Biochemist: The target is bacterial phosphopantetheine adenylyltransferase: MKRIVYPGTFDPITRGHIDLVERASKLFDTVVLAVANSEKKQPMFALQERMELCAEALSHLPNIEVCSFTGLTVELAQEQNCHSILRGVRTVADYEYELQLANMNRALAPDLETVFLTPGESLSYVSSSLLREIASMGGDVSRFVPDNVMVALNARFSRK

The starting minibinder is: GKELRIKADDLKDDKEEWKKLLKLLENYSIITVELGLASLTVIKVDGAFDIIPERKEGASEENWKKVLRLGAFIHEYIRADEQ

Here is the predicted structure of the unmutated complex.
Amino acid sequence: MKRIVYPGTFDPITRGHIDLVERASKLFDTVVLAVANSEKKQPMFALQERMELCAEALSHLPNIEVCSFTGLTVELAQEQNCHSILRGVRTVADYEYELQLANMNRALAPDLETVFLTPGESLSYVSSSLLREIASMGGDVSRFVPDNVMVALNARFSRK
Amino acid sequence: GKELRIKADDLKDDKEEWKKLLKLLENYSIITVELGLASLTVIKVDGAFDIIPERKEGASEENWKKVLRLGAFIHEYIRADEQ
């Protein structure tokens, strides 16, 4: 059984993330979407809410599991019985930075591979952080998020 | 920019100690943490980061893995919101 883990904050999940999971779901038997319980800063959405938004947004796919994690992605992959870690790449700069992590993870766990996929061109350049910034300023982000996330954003900012 | 070199006797898996290291990057462009013959250099230029582990000949496997775990933590902490 070929299992891949896709770690991220998903605060919130975007159509770019969904496209990447859809592409991975065609290549692997199971995609584990792992929502980070990050301590870096206060997230816009609580962990359980992010997990629910992800599960709902991916409910059209038959081979997706959603979990949470705290620790290194190499440890997450081992815990979830994944031999691959999925990373999205939007730019050359993303790839160079992600290559550093991939090399460190291979040194820590030699049987672990990092798989890079790119989302579709129209979706590739909007991160969750940029999306949150645009939404906080009143911008329309509906083209970049699934409907359930748009509802959650509108409720957060009291907007329609 | 400003450079800081730290000689450590040990590197424990302690998020509070790792966060203190991250706070130092507010004031330094280059931080090198040495653990025996293994080291990790973090370089910050214009908001971008390079995280460079180095293993000199003779570095213990234990110290090398501690440096790699620190590097992975820093990389993941900095980039947590970018995926």
């Amino acid at each position: 059984m070929k299992r891949i883990v896709y770690p991220g904050t998903f605060d919130p999940i975007t159509r770019g993330h969904i496209d990447l999971v859809e592409r991975a779901s065609k290549l692997f038997d199971t995609v584990v979407l792992a929502v980070a319980n990050s301590e870096k800063k206060q997230p816009m959405f609580a962990l359980q809410e992010r997990m629910e938004l992800c599960a709902e947004a991916l409910s059209h796919l038959p081979n997706i599991e959603v979990c949470s994690f705290t620790g290194l992605t190499v440890e997450l992959a081992q815990e979830q019985n994944c031999h691959s870690i999925l990373r999205g790449v939007r730019t050359v700069a993303d790839y160079e930075y992600e290559l550093q992590l991939a090399n460190m993870n291979r040194a820590l766990a030699p049987d672990l591979e990092t798989v890079f996929l790119t989302p579709g061109e129209s979706l590739s350049y909007v991160s969750s952080s940029l999306l949150r910034e645009i939404a906080s300023m009143g911008g329309d982000v509906s083209r970049f998020v699934p409907d359930n996330v748009m509802v959650a954003l509108n409720a957060r900012f009291s907007r329609k | 920019g400003k450079e800081l070199r730290i000689k450590a006797d040990d590197l424990k898996d302690d998020k509070e100690e790792w966060k203190k290291l991250l706070k130092l990057l507010e004031n330094y462009s280059i931080i090198t943490v040495e653990l025996g013959l293994a080291s990790l250099t973090v370089i910050k230029v214009d908001g971008a980061f390079d995280i460079i582990p180095e293993r000199k000949e003779g570095a213990s496997e234990e110290n090398w893995k501690k440096v790699l775990r620190l590097g992975a933590f820093i990389h993941e902490y900095i980039r947590a919101d970018e995926q």

Structural biologist: All structures and binding effects here are predictions from modelled interfaces, not measurements.

Biochemist: What does Phe49Pro do to the binder?

Structural biologist: It is predicted to be beneficial and becomes the reference. Both side chains at this loop position only graze the target's Tyr97 and Gln100, but the binder's neighbouring Ala48 now meets Tyr97. Proline restricts the backbone, so it may help by shaping the loop.

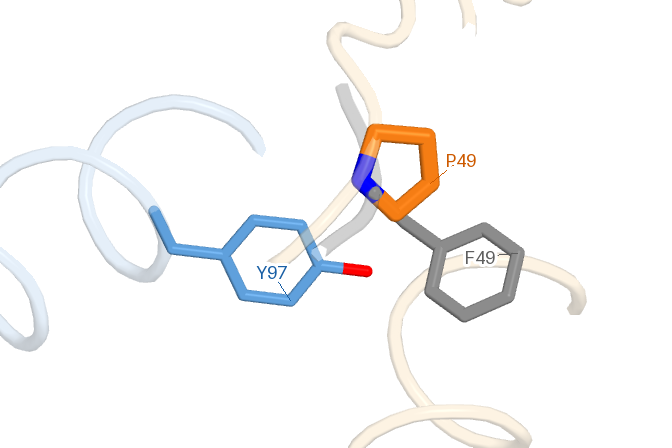
Phe49Pro near Tyr97, with the old side chain gray, the new one orange and target residues blue. Throughout, dashed lines are the polar contacts of just the one model drawn; the text follows the consensus of the predictions, so the two can differ.

Biochemist: And Lys15Met, in the first helix?

Structural biologist: The prediction is neutral, so the reference stays. Lysine forms a salt bridge with the target's Glu39, while uncharged methionine just brushes its Gly71. That bridge appears dispensable.

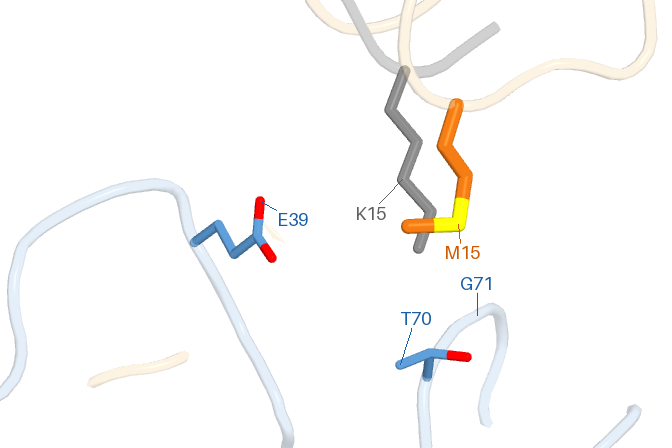
Lys15Met with the target's Glu39, Thr70 and Gly71.

Biochemist: What about Phe73Leu, in the second helix?

Structural biologist: That is predicted to be deleterious and is dropped. Leucine makes fuller contact with the target's Leu72 than phenylalanine does, and hydrogen bonds appear to its Thr9 and Arg90, so the contacts don't explain the loss.

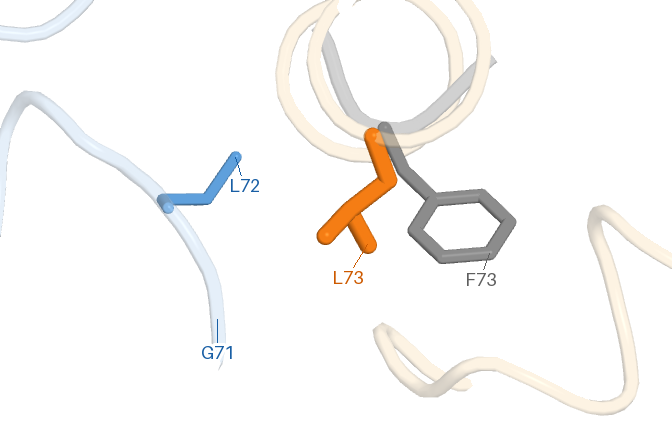
Phe73Leu with the target's Gly71 and Leu72.

Biochemist: How does Arg69His fare in the same helix?

Structural biologist: It is predicted to be strongly deleterious, and Arg69 stays. Arginine lies against the target's Leu72 and Leu108 and pairs with its Glu75. Histidine, shorter and mostly uncharged, keeps only Leu108. Other contacts go too, including that of the binder's Lys65 with Leu108, suggesting a wider disturbance.

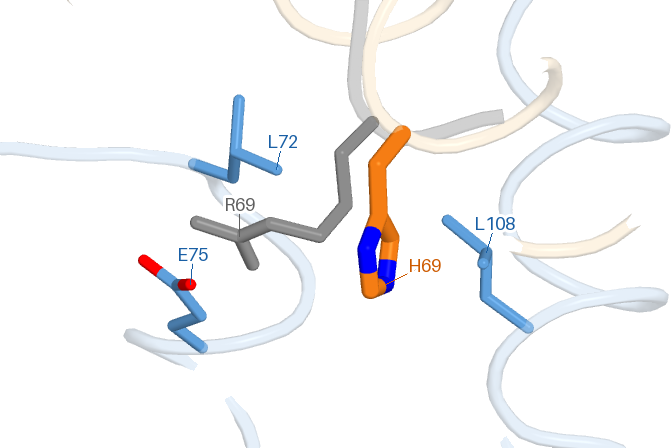
Arg69His with the target's Leu72, Glu75 and Leu108.

Biochemist: What happens with Ala48Leu, beside the new proline?

Structural biologist: A beneficial effect is predicted, and this becomes the reference. Both residues rest against the target's Tyr97, but the larger leucine probably covers more of the aromatic ring.

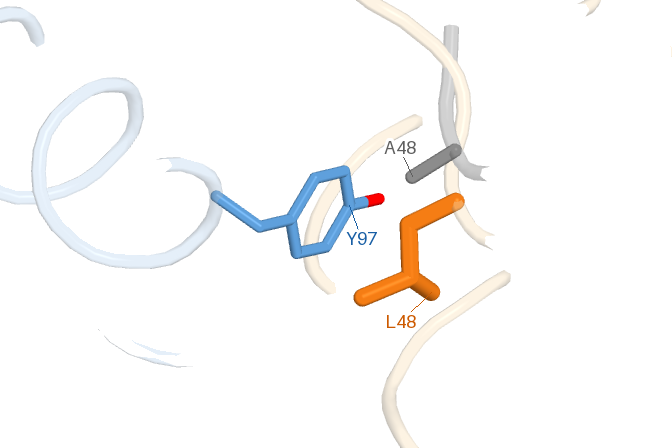
Ala48Leu with the target's Tyr97.

Biochemist: And Leu21Tyr/Glu76Gln?

Structural biologist: The pair is predicted to be beneficial, and both are carried forward. Position 21, in the first helix, has no lasting target contact either way. In the second helix, Gln76 keeps glutamate's hydrogen bonds to the target's Thr73 and its contact with Leu72, loses Leu101, and adds a hydrogen bond to the Gly71 backbone. The binder's Trp18 also reaches Leu72. An amide can donate to a backbone carbonyl, which may suit this site, but neither mutation can take the credit alone.

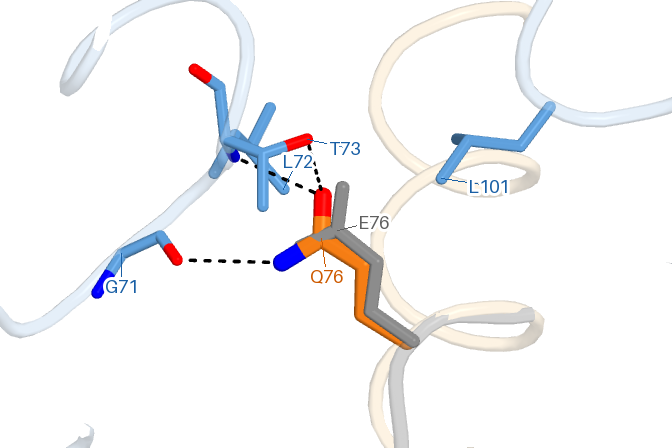
Glu76Gln with the target's Gly71, Leu72, Thr73 and Leu101.

Biochemist: What comes of Lys15Glu/Phe73Tyr?

Structural biologist: Together they are predicted to be neutral and are not kept. Glu15 loses lysine's contacts with the target's Glu39 and Thr70, and the binder's Lys19 also parts from Glu39, which again seems unimportant. Tyr73, like phenylalanine, only skims the target's Leu72.

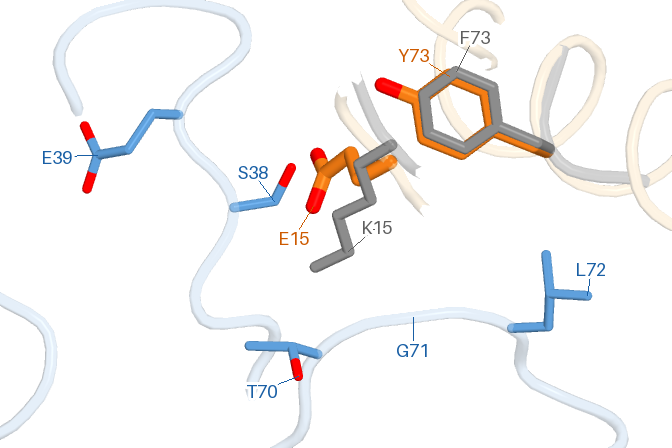
Lys15Glu/Phe73Tyr with the target's Ser38, Glu39, Thr70, Gly71 and Leu72.

Biochemist: What about Leu68Phe, in the second helix?

Structural biologist: The predicted effect is strongly deleterious, so leucine stays. Both residues meet the target's Met104, Ala107 and Leu108, but the binder's Pro53 now loses Met104, and its Glu16 nears the like-charged Glu39. The ring may be too bulky and shift the binder.

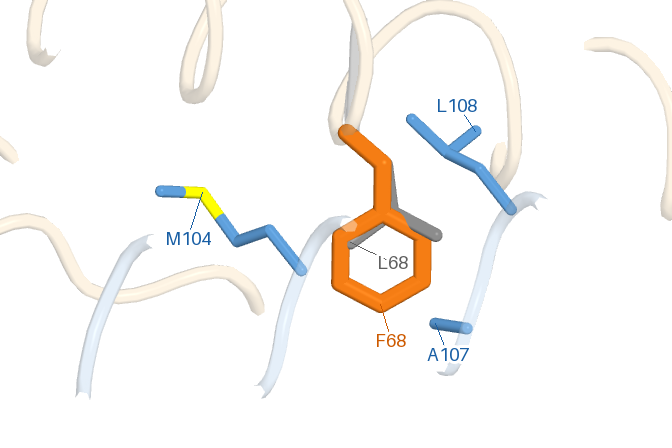
Leu68Phe with the target's Met104, Ala107 and Leu108.

Biochemist: And Ile78Ala, further along that helix?

Structural biologist: It is predicted to be neutral and is set aside. Either residue hardly reaches the target's Tyr97, so trimming this side chain seems to cost little, although the binder's Ile51 loses contact with that ring.

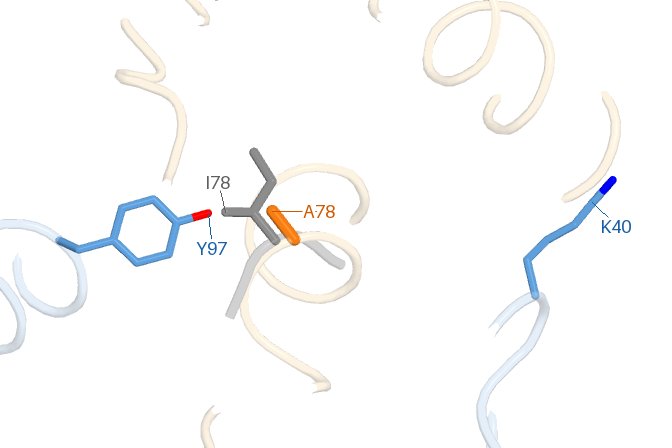
Ile78Ala with the target's Lys40 and Tyr97.

Biochemist: How does Arg69Leu compare with the reference?

Structural biologist: This design is predicted to be deleterious and is dropped. Leucine holds the target's Leu108 but loses Leu72 and Glu75, while the binder's Trp18 and Lys65 lose their hydrophobic contacts. Its Asp13 also approaches Glu75. As with histidine, reach and positive charge may be what is missing.

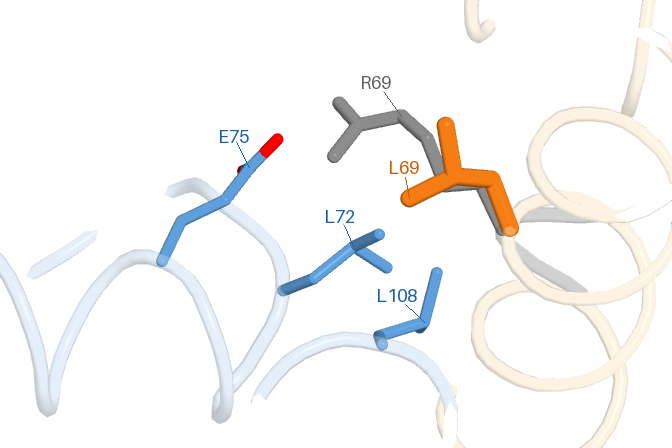
Arg69Leu with the target's Leu72, Glu75 and Leu108.

Biochemist: What does Arg79Glu do, near the end of the second helix?

Structural biologist: The reversal is predicted to be neutral, and arginine stays. Arginine contacts the target's Tyr97 and pairs with Asp94 and Glu98, but sits near the positive Arg87 and Arg90. Glutamate pairs with Arg87 and sits near Glu98. In this mixed patch, either charge plausibly meets both attraction and repulsion.

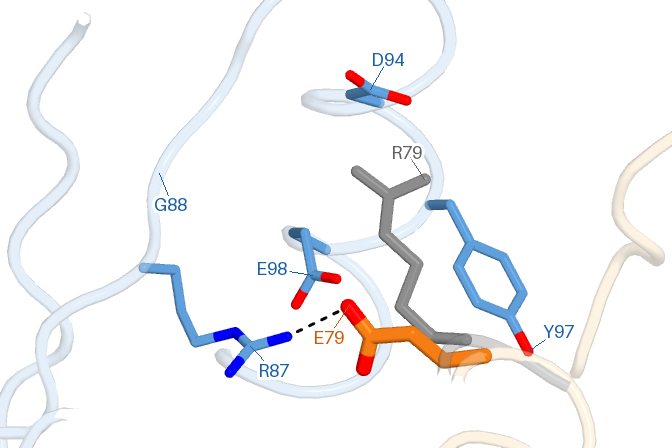
Arg79Glu with the target's Arg87, Gly88, Asp94, Tyr97 and Glu98.

Biochemist: And Pro53Gln/Ile74Thr?

Structural biologist: They are predicted to be deleterious, and neither is kept. Gln53, in the fourth strand, still meets the target's Met104, and Thr74, in the second helix, stays as marginal to Tyr97 as isoleucine. However, the binder's Ile51, Lys65 and Ala72 lose contacts with Met104, Leu108 and Leu72, respectively. The more polar pair may loosen the hydrophobic face, though their effects can't be separated.

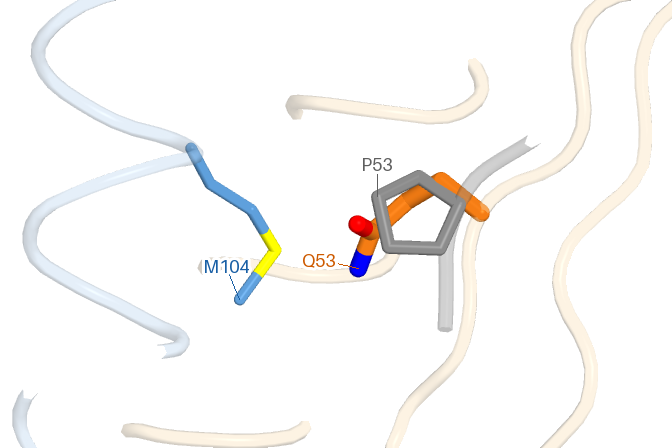
Pro53Gln with the target's Met104.

Biochemist: What happens with Leu68Asn?

Structural biologist: A neutral result is predicted, leaving the reference unchanged. Asparagine keeps leucine's contacts with the target's Met104, Ala107 and Leu108. The binder's Trp64 and His75 gain contacts on that patch, while its Arg69 loses the salt bridge and Ala72 loses contact. Asparagine is close to leucine in size, so fit may matter more here than hydrophobicity.

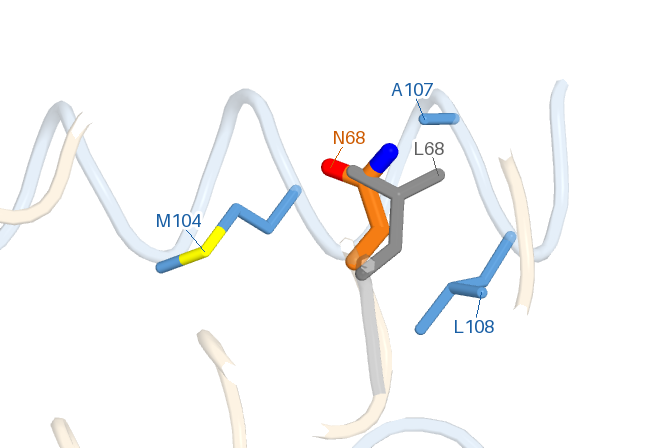
Leu68Asn with the target's Met104, Ala107 and Leu108.

Biochemist: What about Asp50Glu/Arg69Tyr?

Structural biologist: This combination is predicted to be deleterious and is discarded. Either acid at strand position 50 scarcely meets the target's Gln100. Tyr69 keeps the target's Leu72 and Leu108 but not the Glu75 bridge; the binder's Asp13 again nears Glu75, and Trp18 leaves Leu72. That fits a preference for positive charge at 69, though Glu50 could contribute.

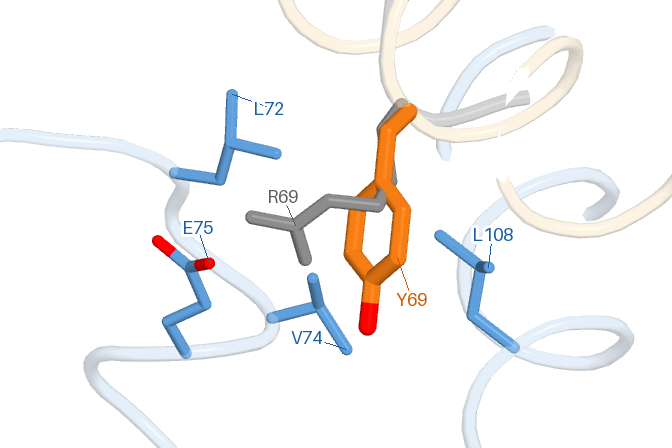
Arg69Tyr with the target's Leu72, Val74, Glu75 and Leu108.

Biochemist: And Lys19Leu, in the first helix?

Structural biologist: It is predicted to be neutral, so lysine stays. A salt bridge with the target's Glu39 gives way to contact with its Lys40, and the binder's Gln76 gains Leu101. Once more, pairing with Glu39 looks optional.

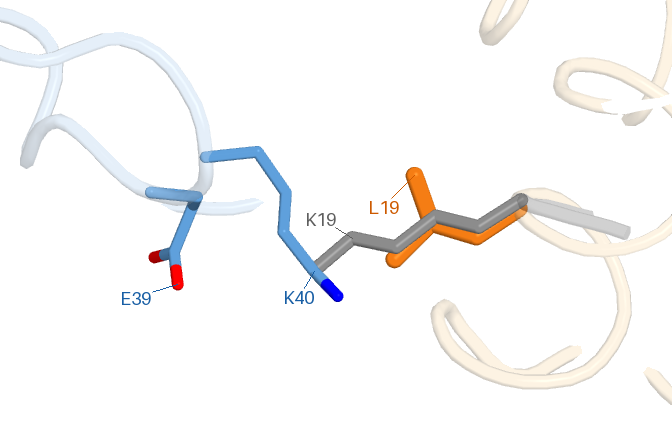
Lys19Leu with the target's Glu39 and Lys40.

Biochemist: How does Leu48Met/Arg79Lys fare?

Structural biologist: The prediction is neutral, and the reference stands. Met48 preserves a sizeable hydrophobic group against the target's Tyr97. Lys79 keeps Tyr97 and Glu98, losing the Asp94 bridge but also the closeness to Arg87 and Arg90, which may even out.

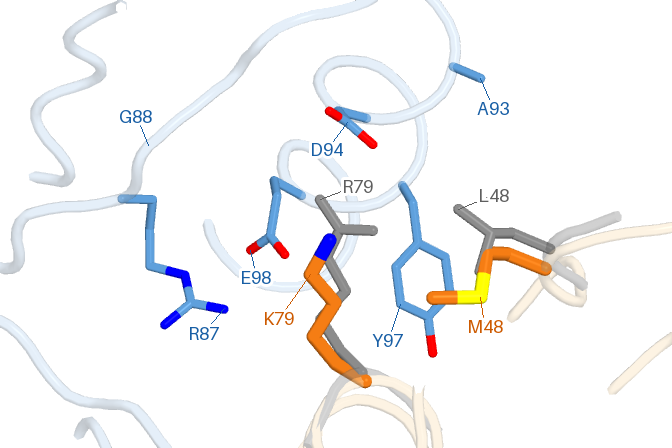
Leu48Met/Arg79Lys with the target's Arg87, Gly88, Ala93, Asp94, Tyr97 and Glu98.

Biochemist: What comes of Arg69Lys/Ala80Met?

Structural biologist: These are predicted to be neutral together and are not adopted. Lys69 stays long and positive and keeps the target's Leu72 and Leu108, but not the Glu75 bridge. At the helix end, Met80 trades alanine's backbone hydrogen bond to the target's Thr9 for contacts with Pro7, Gly8, Thr9 and Phe69, and the binder's tail gains hydrogen bonds to Ser129 and His17. Lysine may be an adequate substitute, or methionine may offset a loss.

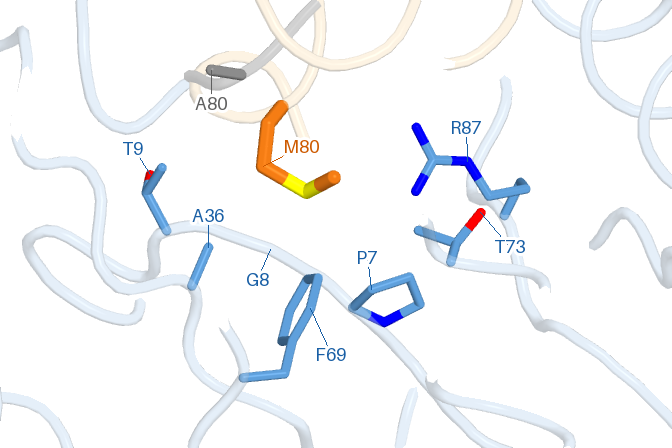
Ala80Met with target residues including Pro7, Gly8, Thr9 and Phe69.

Biochemist: And Leu68Gly?

Structural biologist: That is predicted to be strongly deleterious, and leucine stays. Without a side chain, the position loses the target's Ala107 and only grazes Met104 and Leu108. Glycine probably leaves a gap and may also destabilize the helix.

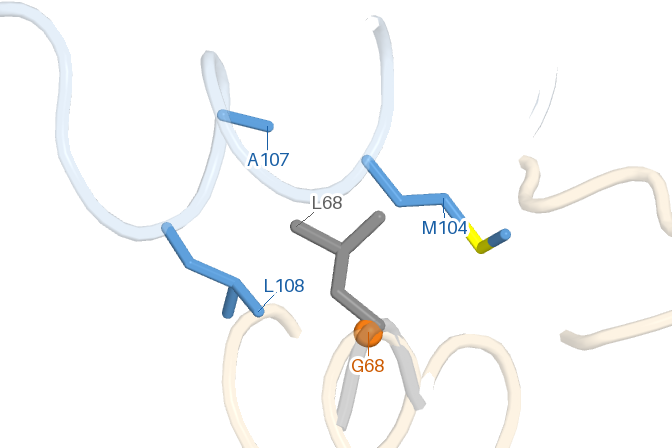
Leu68Gly with the target's Met104, Ala107 and Leu108.

Biochemist: Which design is best overall?

Structural biologist: Ala48Leu/Phe49Pro/Leu21Tyr/Glu76Gln is predicted to be strongly beneficial relative to the start, with a confidently modelled interface. Its sequence is: GKELRIKADDLKDDKEEWKKYLKLLENYSIITVELGLASLTVIKVDGLPDIIPERKEGASEENWKKVLRLGAFIHQYIRADEQ

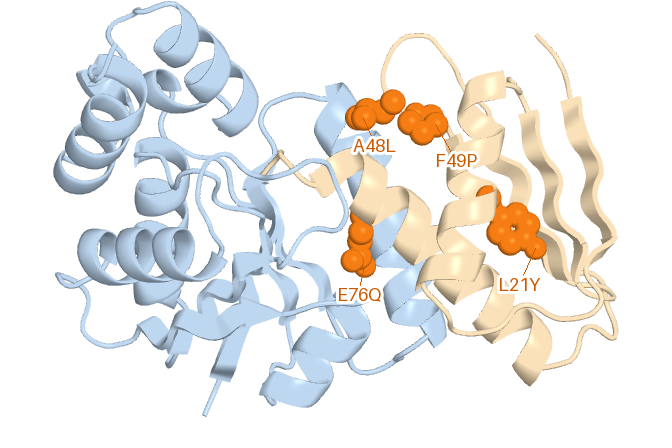
The final complex, with the target pale blue, the binder pale orange and side chains that differ from the start as orange spheres.

Biochemist: What does this target want from a binder?

Structural biologist: The predictions favor an interface built around the binder's second helix. Position 68 wants a medium-sized side chain against the target's Met104, Ala107 and Leu108: leucine or asparagine, avoiding phenylalanine and glycine. Position 69 does best with a long, positive residue spanning the target's Leu72 and Leu108 near Glu75; arginine is best supported, and designs with histidine, leucine or tyrosine fare worse.

They also favor a sizeable hydrophobic residue at 48 against the target's Tyr97, with proline at 49. Gln76, hydrogen bonding to the target's Gly71 and Thr73, is favored together with Tyr21. The binder's Ile51 and His75 line the target helix around Tyr97 and Gln100, but are never varied. Leucine at 73 and the Gln53/Thr74 pair are best avoided, while positions 15, 19, 78 and 79 appear tolerant, even where salt bridges are lost.